The target was an EthD family reductase from bacteria.

Target sequence: MIKVTVFYGNEEGKSFNMDYYVNTHMPLVQERLTPFGMRYYNVEQGISDTDPNAPPMYVAVGYLLFNDVDGVHEGFKTHGRELVGDVKNFTDIEPKFLISELVA

Starting binder sequence: GAAEKIAEIHRAMDAMEELFDYLGDGLRSGRMSEETAFRRVGEFFAKTDELLDEVKDATDAELAATAMHFRVLRPLHLAWLLHVRRKAREAQ

In silico complex, binder last:
Amino acid sequence: MIKVTVFYGNEEGKSFNMDYYVNTHMPLVQERLTPFGMRYYNVEQGISDTDPNAPPMYVAVGYLLFNDVDGVHEGFKTHGRELVGDVKNFTDIEPKFLISELVA
Amino acid sequence: GAAEKIAEIHRAMDAMEELFDYLGDGLRSGRMSEETAFRRVGEFFAKTDELLDEVKDATDAELAATAMHFRVLRPLHLAWLLHVRRKAREAQ
């Protein structure tokens, strides 16, 4: 199983619309990428890091779970411009991606 | 102008998709060495870094958004190719 993790950093002066992300963007992602073997997604709101006096490193984190890495590649090749293009509708934070394999 | 740069970035994204498919197939089949594949990646990133640098201060909203799409998608396709390389190494 392959996970795509999307990080939105906590950057001074930037904003993140969680309602749009949860209610519009991630449902769109699932609709577009399910044919490519995406199984489900989760959304997390950053609460804190290990330093209680600092804001969290990330304001939001999204998780996409895929059957395999080729589904990730073909899905983002086909729909990546649309899905990344929707980012401007909920944030001015540039997303960072991690592709990982589930080993446990 | 902005329209010309937008078109150039779209062509670069099309070329990226074709290149990474070709390199991935080459690595999986054993037709292409890692050295050759990642030299091509390095050349592509170097060339497209120049393009992205030319537009880094763009005030045109569509151009800025198009450049952001490419900055995000480029490393995502690279991460896929790195995964292909890891799997090819594990099969040795």

Every structure and binding outcome described here came from computation rather than from experimental measurement.

## Mutant 1: D14E and L76Q

For the D14E/L76Q mutant, predicted affinity fell sharply relative to the starting design, which remained the parent sequence. Binder Asp14 had formed a salt bridge with target Arg81, whereas Glu14 made no lasting contact. Binder Leu76 had rested against target Phe76, Phe97 and Ile99, but Gln76 retained only Phe76. A polar amide probably suited this hydrophobic patch poorly, although the effects of the two mutations could not be separated.

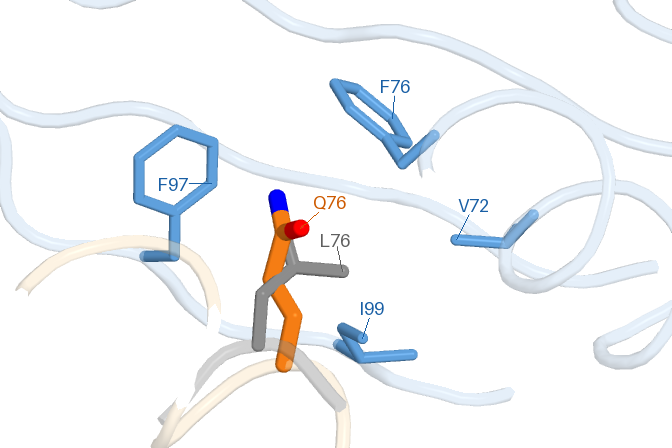
L76Q is shown with the old side chain in gray, the new one in orange, and target Val72, Phe76, Phe97 and Ile99 in blue. These views use one predicted model apiece and draw its polar contacts as dashes; only those that persist from model to model count as bonds in the text.

## Mutant 2: W80F

W80F gave a binder predicted to be about as tight as the parent sequence, and it was not adopted. Phe80, in binder helix 3, preserved tryptophan's contacts with target Val69 and His73 but could not donate its hydrogen bond to Asp70. Aromatic packing therefore appeared to matter more here than that bond.

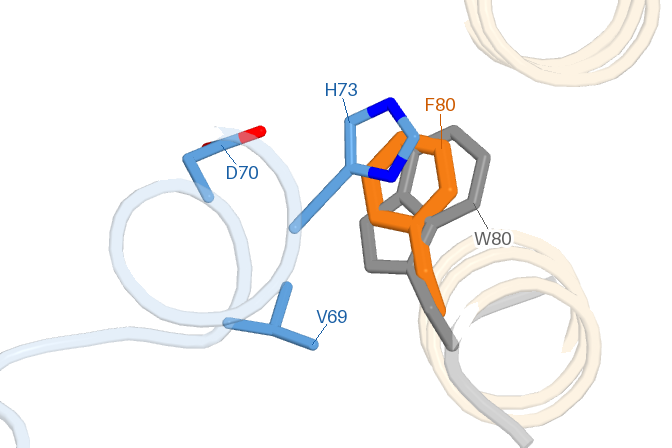
W80F is shown beside target Val69, Asp70 and His73.

## Mutant 3: E17R

The binder bearing E17R was predicted to stick to the target far worse than the parent sequence. Glu17, in binder helix 1, had lain against target Lys77 and paired with Arg81. Arg17 lost that salt bridge and placed a positive charge near Lys77. Exchanging attraction for repulsion at this basic patch was the likely cause.

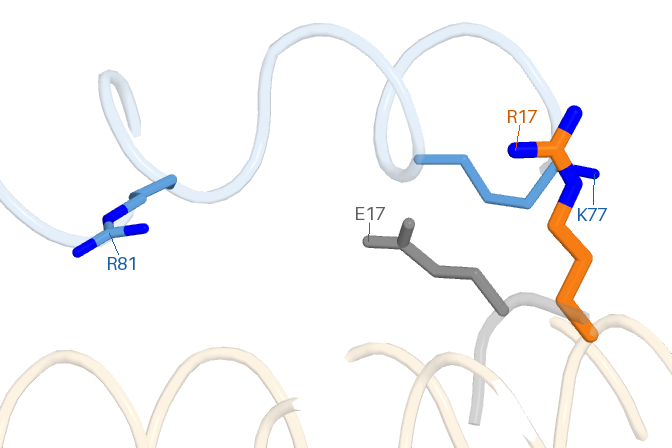
E17R is shown with target Lys77 and Arg81.

## Mutant 4: R71M

With R71M, computed affinity dropped below that of the parent sequence. Arg71, in binder helix 3, had formed a salt bridge with target Glu94, while the neutral methionine found no stable partner. Binder Met68 also lost contact with Glu94, suggesting that the charge pair helped hold this part of the helix against the target loop.

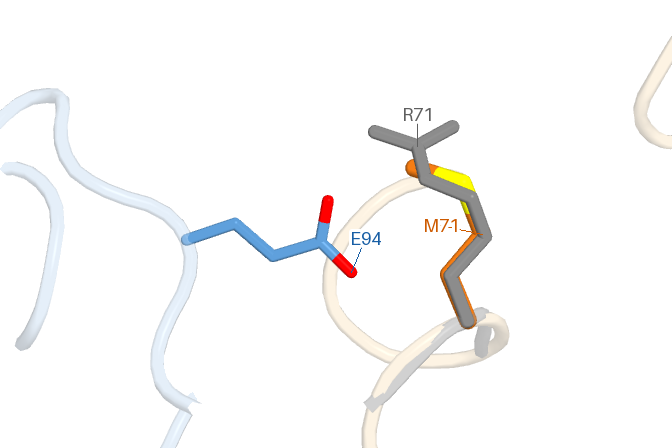
R71M is shown with target Glu94.

## Mutant 5: D14Q and V72L

Combining D14Q and V72L produced a looser predicted binder than the parent sequence. Binder Gln14 only grazed target Arg81, where aspartate had made a salt bridge. Leu72 kept valine's contacts with target Val84, Pro95 and Phe97, but neighboring binder Met68 lost its own with Val84 and Glu94. The missing charge, the added bulk or both could have been responsible.

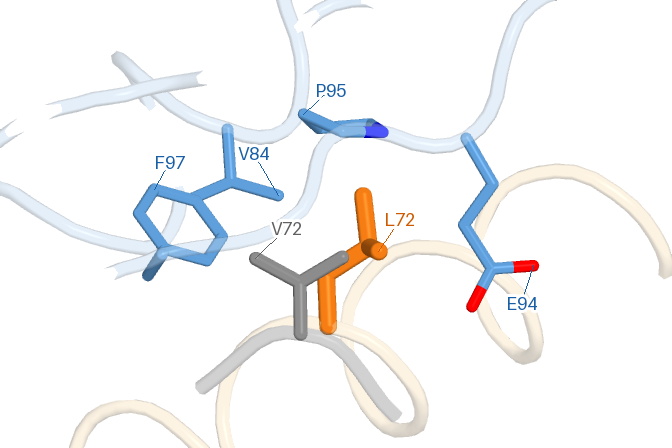
V72L is shown among target Val84, Glu94, Pro95 and Phe97.

## Mutant 6: D21E and H83W

The binder carrying D21E and H83W was expected to hold the target less well than the parent sequence. Glu21 preserved the salt bridge to target Lys77 but not aspartate's hydrogen bond to His73. Trp83 kept histidine's contact with target Val69 and also reached Ile2. Packing was lost elsewhere, including between binder Met68 and target Val84, so the larger side chains may have disturbed the fit.

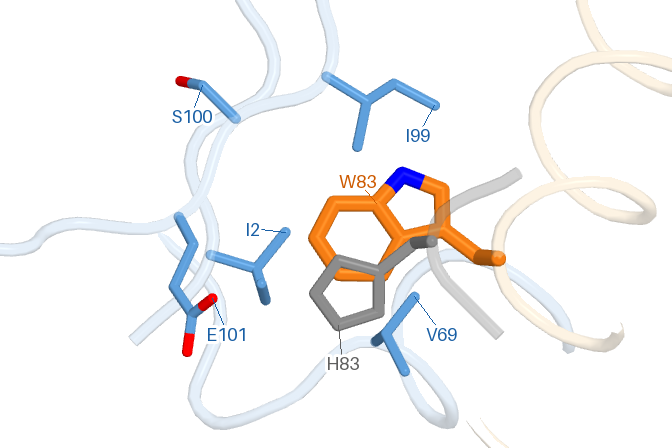
H83W is shown with target Ile2, Val69, Ile99, Ser100 and Glu101.

## Mutant 7: F20L and D21E

For the F20L/D21E mutant, modelled affinity declined relative to the parent sequence. Binder Phe20 had only brushed target His73, and Leu20 made no persistent contact. Glu21 again paired with target Lys77 without bonding to His73, and here it stayed near the like-charged Glu74. The recurrence of D21E cast suspicion on the longer acid, but it was never tested alone.

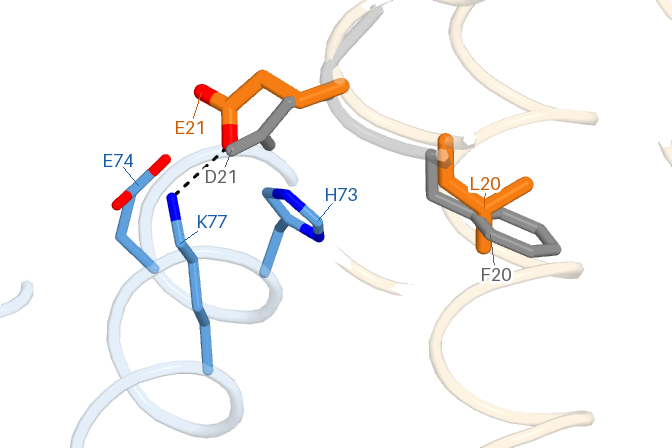
D21E and F20L are shown with target His73, Glu74 and Lys77.

## Mutant 8: H69R

H69R yielded a tighter predicted binder than the parent sequence and was carried forward. His69, in binder helix 3, had touched target Val84 and Gly85. Arg69 kept those contacts, lay along target Arg81 and donated a hydrogen bond to its backbone, while binder Leu73 gained contact with target Phe76. Arginine's long reach to a backbone carbonyl plausibly explained the gain.

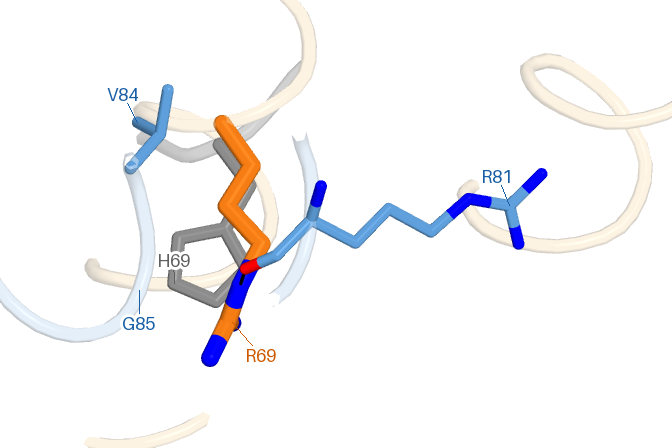
H69R is shown with target Arg81, Val84 and Gly85.

## Mutant 9: D21G and R71A

The binder bearing D21G and R71A was predicted to adhere much more weakly than the new parent sequence. Neither small residue engaged the target, so the salt bridges to target Lys77 and Glu94 disappeared, along with the hydrogen bond to His73. The binder shifted on the target, consistent with the loss of charged anchors on helices 1 and 3. Glycine may also have destabilized helix 1.

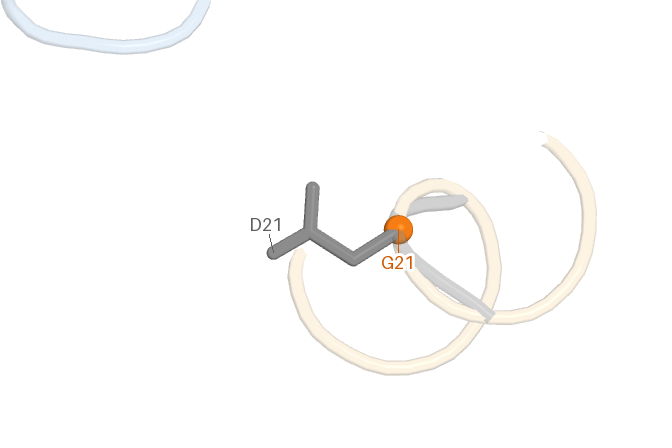
D21G is shown with the old binder overlaid on the new pose and no target residue near enough to draw.

## Mutant 10: H10N and F70L

For the H10N/F70L mutant, predicted affinity rose, and both mutations joined H69R in the parent sequence. Binder His10 had hydrogen-bonded to target Arg81, which Asn10 scarcely reached. Neither phenylalanine nor leucine at binder position 70 made sustained contact with the target. The contacts did not explain the improvement, and neither mutation could be credited separately.

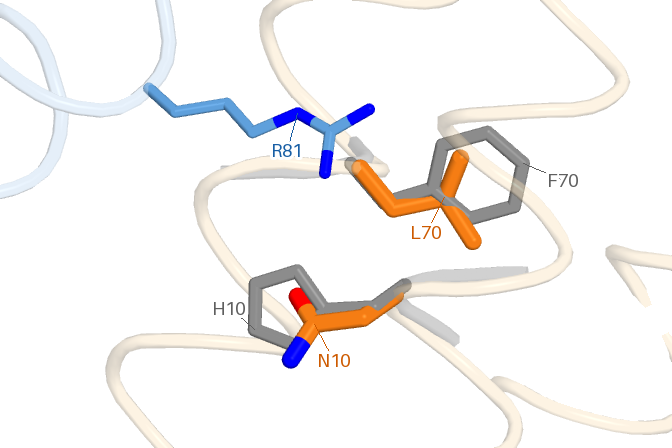
H10N and F70L are shown with target Arg81.

## Mutant 11: R71Q and L73Y

R71Q with L73Y gave a binder computed to be far looser than the parent sequence. Gln71 lost the salt bridge to target Glu94. Binder Leu73 had nestled among target Phe76, Gly80, Arg81 and Val84, and Tyr73 traded that packing for a hydrogen bond to the Phe76 backbone. Tyrosine was perhaps too large for this site, although losing Arg71 had already been costly on its own.

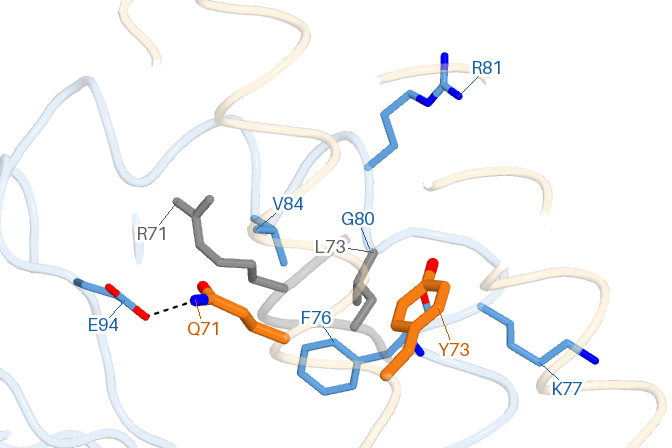
L73Y and R71Q are shown with target Phe76, Lys77, Gly80, Arg81, Val84 and Glu94.

## Mutant 12: L73H and L76M

The binder carrying L73H and L76M was modelled as gripping the target less well than the parent sequence. Histidine at binder position 73 still touched target Gly80 and Val84 but no longer Phe76 or Arg81. Binder Met76 kept target Phe76 and Phe97 and lost Ile99. As with tyrosine, a polar ring seemed a poor substitute for Leu73, though the methionine may have contributed.

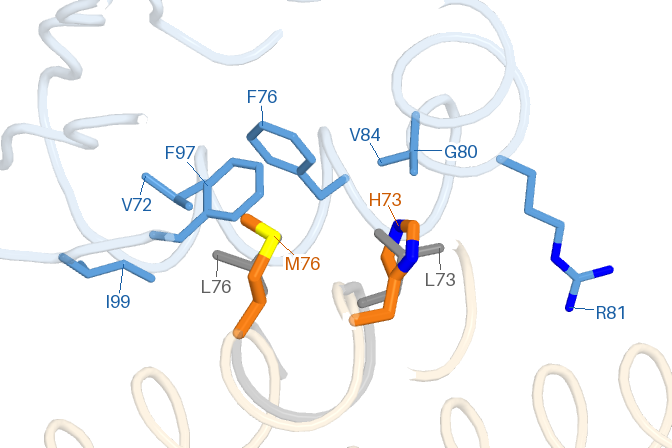
L73H and L76M are shown with target Phe76, Gly80, Arg81, Val84, Phe97 and Ile99.

## Mutant 13: M13Y and A65E

With M13Y and A65E, predicted affinity fell relative to the parent sequence. Binder Tyr13 leaned on target Arg81 as methionine had. Glu65 formed a salt bridge with target Lys88, which alanine had only skimmed, while binder Met68 lost contact with target Val87. The added charge pair thus did not ensure a gain, and the contacts offered no clear cause for the decline.

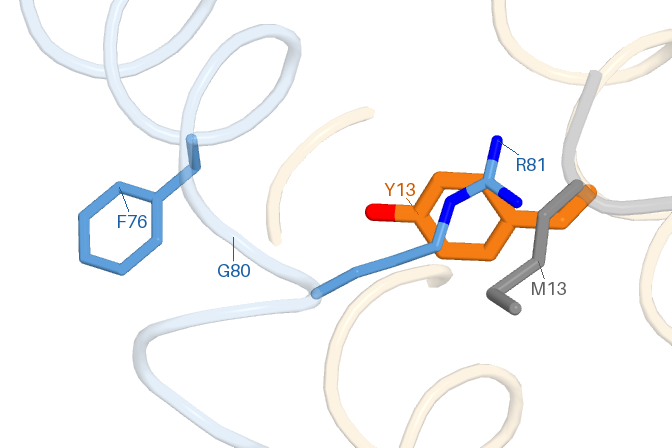
M13Y is shown with target Phe76, Gly80 and Arg81.

## Mutant 14: M13A and R71K

Pairing M13A with R71K resulted in a much looser predicted binder than the parent sequence. Lys71 retained the salt bridge to target Glu94 but not arginine's packing against it. Ala13 lost methionine's contact with target Arg81, which also lost its salt bridge to binder Glu17 and its backbone hydrogen bond from binder Arg69. Disruption around Arg81 was a plausible cause, but neither mutation was isolated.

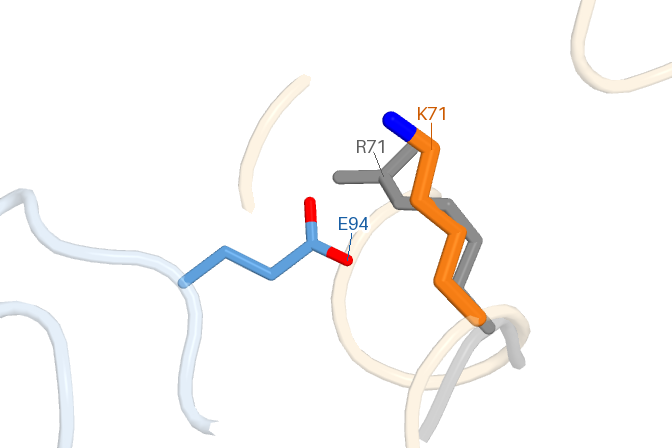
R71K is shown with target Glu94.

## Mutant 15: A64R

The binder bearing A64R was predicted to stick about as well as the parent sequence, which was retained. Neither alanine nor arginine at this helix 3 position made a stable target contact, so the added charge presumably had little to act on.

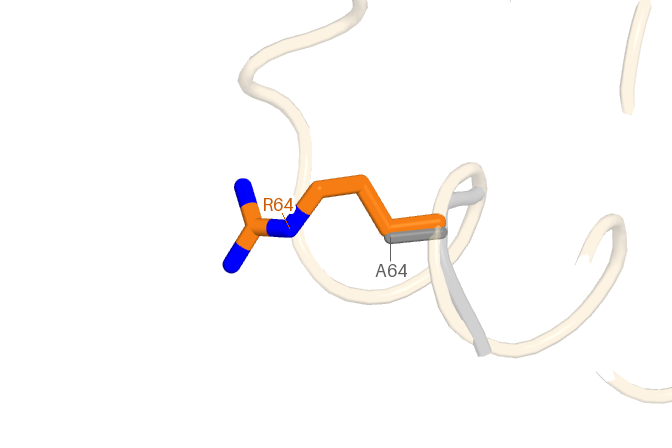
A64R is shown with no target residue close enough to draw.

## Mutant 16: H77Y and A79G

For the H77Y/A79G mutant, predicted affinity rose greatly, and both mutations entered the parent sequence. Binder Tyr77 stayed against target Lys77 but gave up histidine's packing and hydrogen bond with target His73. Binder Ala79 had contacted target Ile99, whereas Gly79 only brushed His73. Elsewhere, binder Arg28 gained a salt bridge to target Glu74, and binder Asp21 no longer sat close to that acid. Binder Ala65 also settled against target Lys88. The gain may have come from a reseating of the helices that improved charge pairing, but it could not be assigned to either mutation.

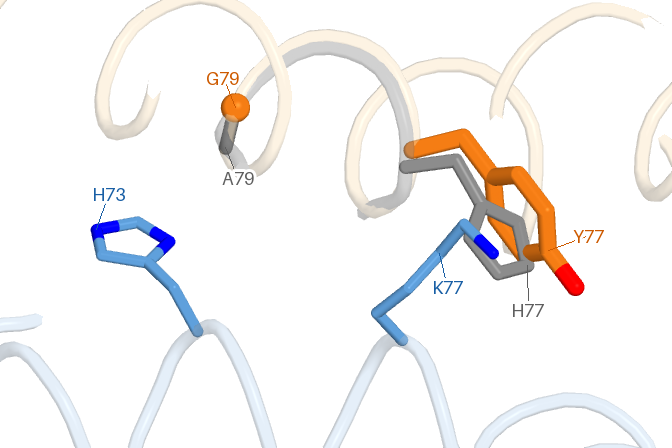
H77Y and A79G are shown with target His73 and Lys77, with the old binder overlaid on the new pose.

## Mutant 17: M13I and G79P

M13I with G79P produced a binder expected to be far looser than the updated parent sequence. Ile13 pressed against target Arg81, which methionine by then hardly touched, and Pro79 exchanged glycine's slight contact with target His73 for packing against Ile99. However, binder Arg28 lost its salt bridge to target Glu74. Proline lacks a backbone amide hydrogen and may have distorted helix 3, although a cost from M13I was not excluded.

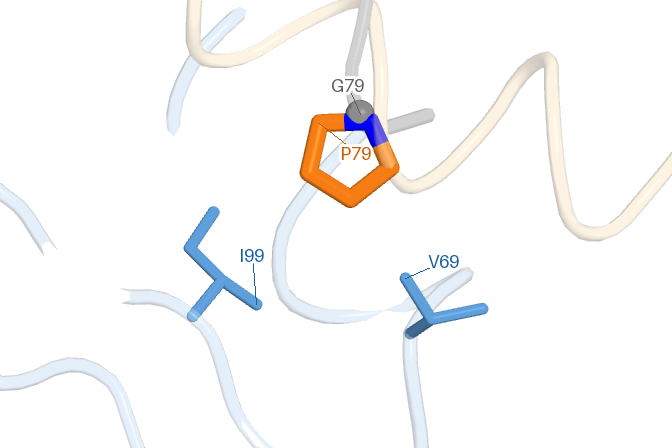
G79P is shown with target Val69 and Ile99, with the old binder superimposed on the new pose.

## Mutant 18: D21M and V72F

The binder carrying D21M and V72F was predicted to hold the target far less well than the parent sequence. Met21 lost aspartate's salt bridge to target Lys77. Phe72 kept valine's contacts with target Val84, Glu94 and Pro95 but not Phe97, and binder Leu76 parted from target Phe76. The lost charge pair and crowding of the hydrophobic patch were both plausible causes.

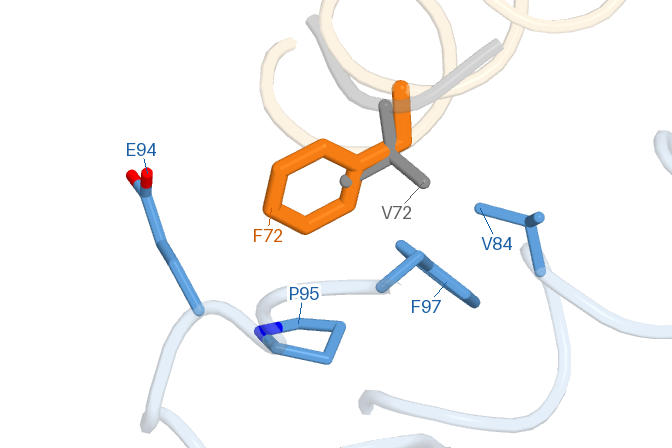
V72F is shown among target Val84, Glu94, Pro95 and Phe97.

## Final design and the target's preferences

The best design was mutant 16, which carried H10N, H69R, F70L, H77Y and A79G. It had a confidently modelled interface and was predicted to bind far better than the starting design.

Final binder sequence: GAAEKIAEINRAMDAMEELFDYLGDGLRSGRMSEETAFRRVGEFFAKTDELLDEVKDATDAELAATAMRLRVLRPLYLGWLLHVRRKAREAQ

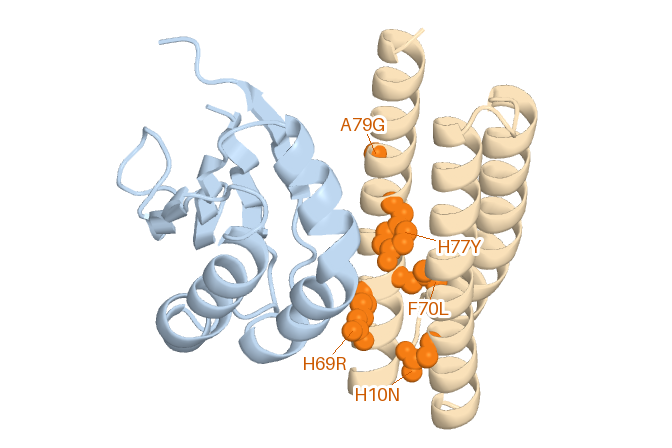
The whole final complex is shown with the target in pale blue, the binder in pale orange and the side chains that differ from the start as orange spheres.

The predictions favored medium-sized aliphatic residues at the center of binder helix 3, where Val72, Leu73 and Leu76 covered target Phe76, Gly80, Val84, Pro95 and Phe97. Around this core they favored complementary charges: binder Asp14 and Glu17 against target Arg81, Asp21 against target Lys77, Arg28 against target Glu74, and Arg71 against target Glu94. Single mutations gave the clearest support for binder Glu17, Arg71 and Arg69, the last reaching the target backbone. Binder position 80 accepted either tryptophan or phenylalanine in the starting design, while Tyr77 with Gly79, and Asn10 with Leu70, were supported only as pairs.

The predictions disfavored a positive charge at binder position 17 and a neutral residue at 71. Less certainly, because the evidence came from double mutants, they also disfavored larger residues at 72, polar rings at 73, glutamine at 76, proline at 79 and replacement of Met13, Asp14 or Asp21.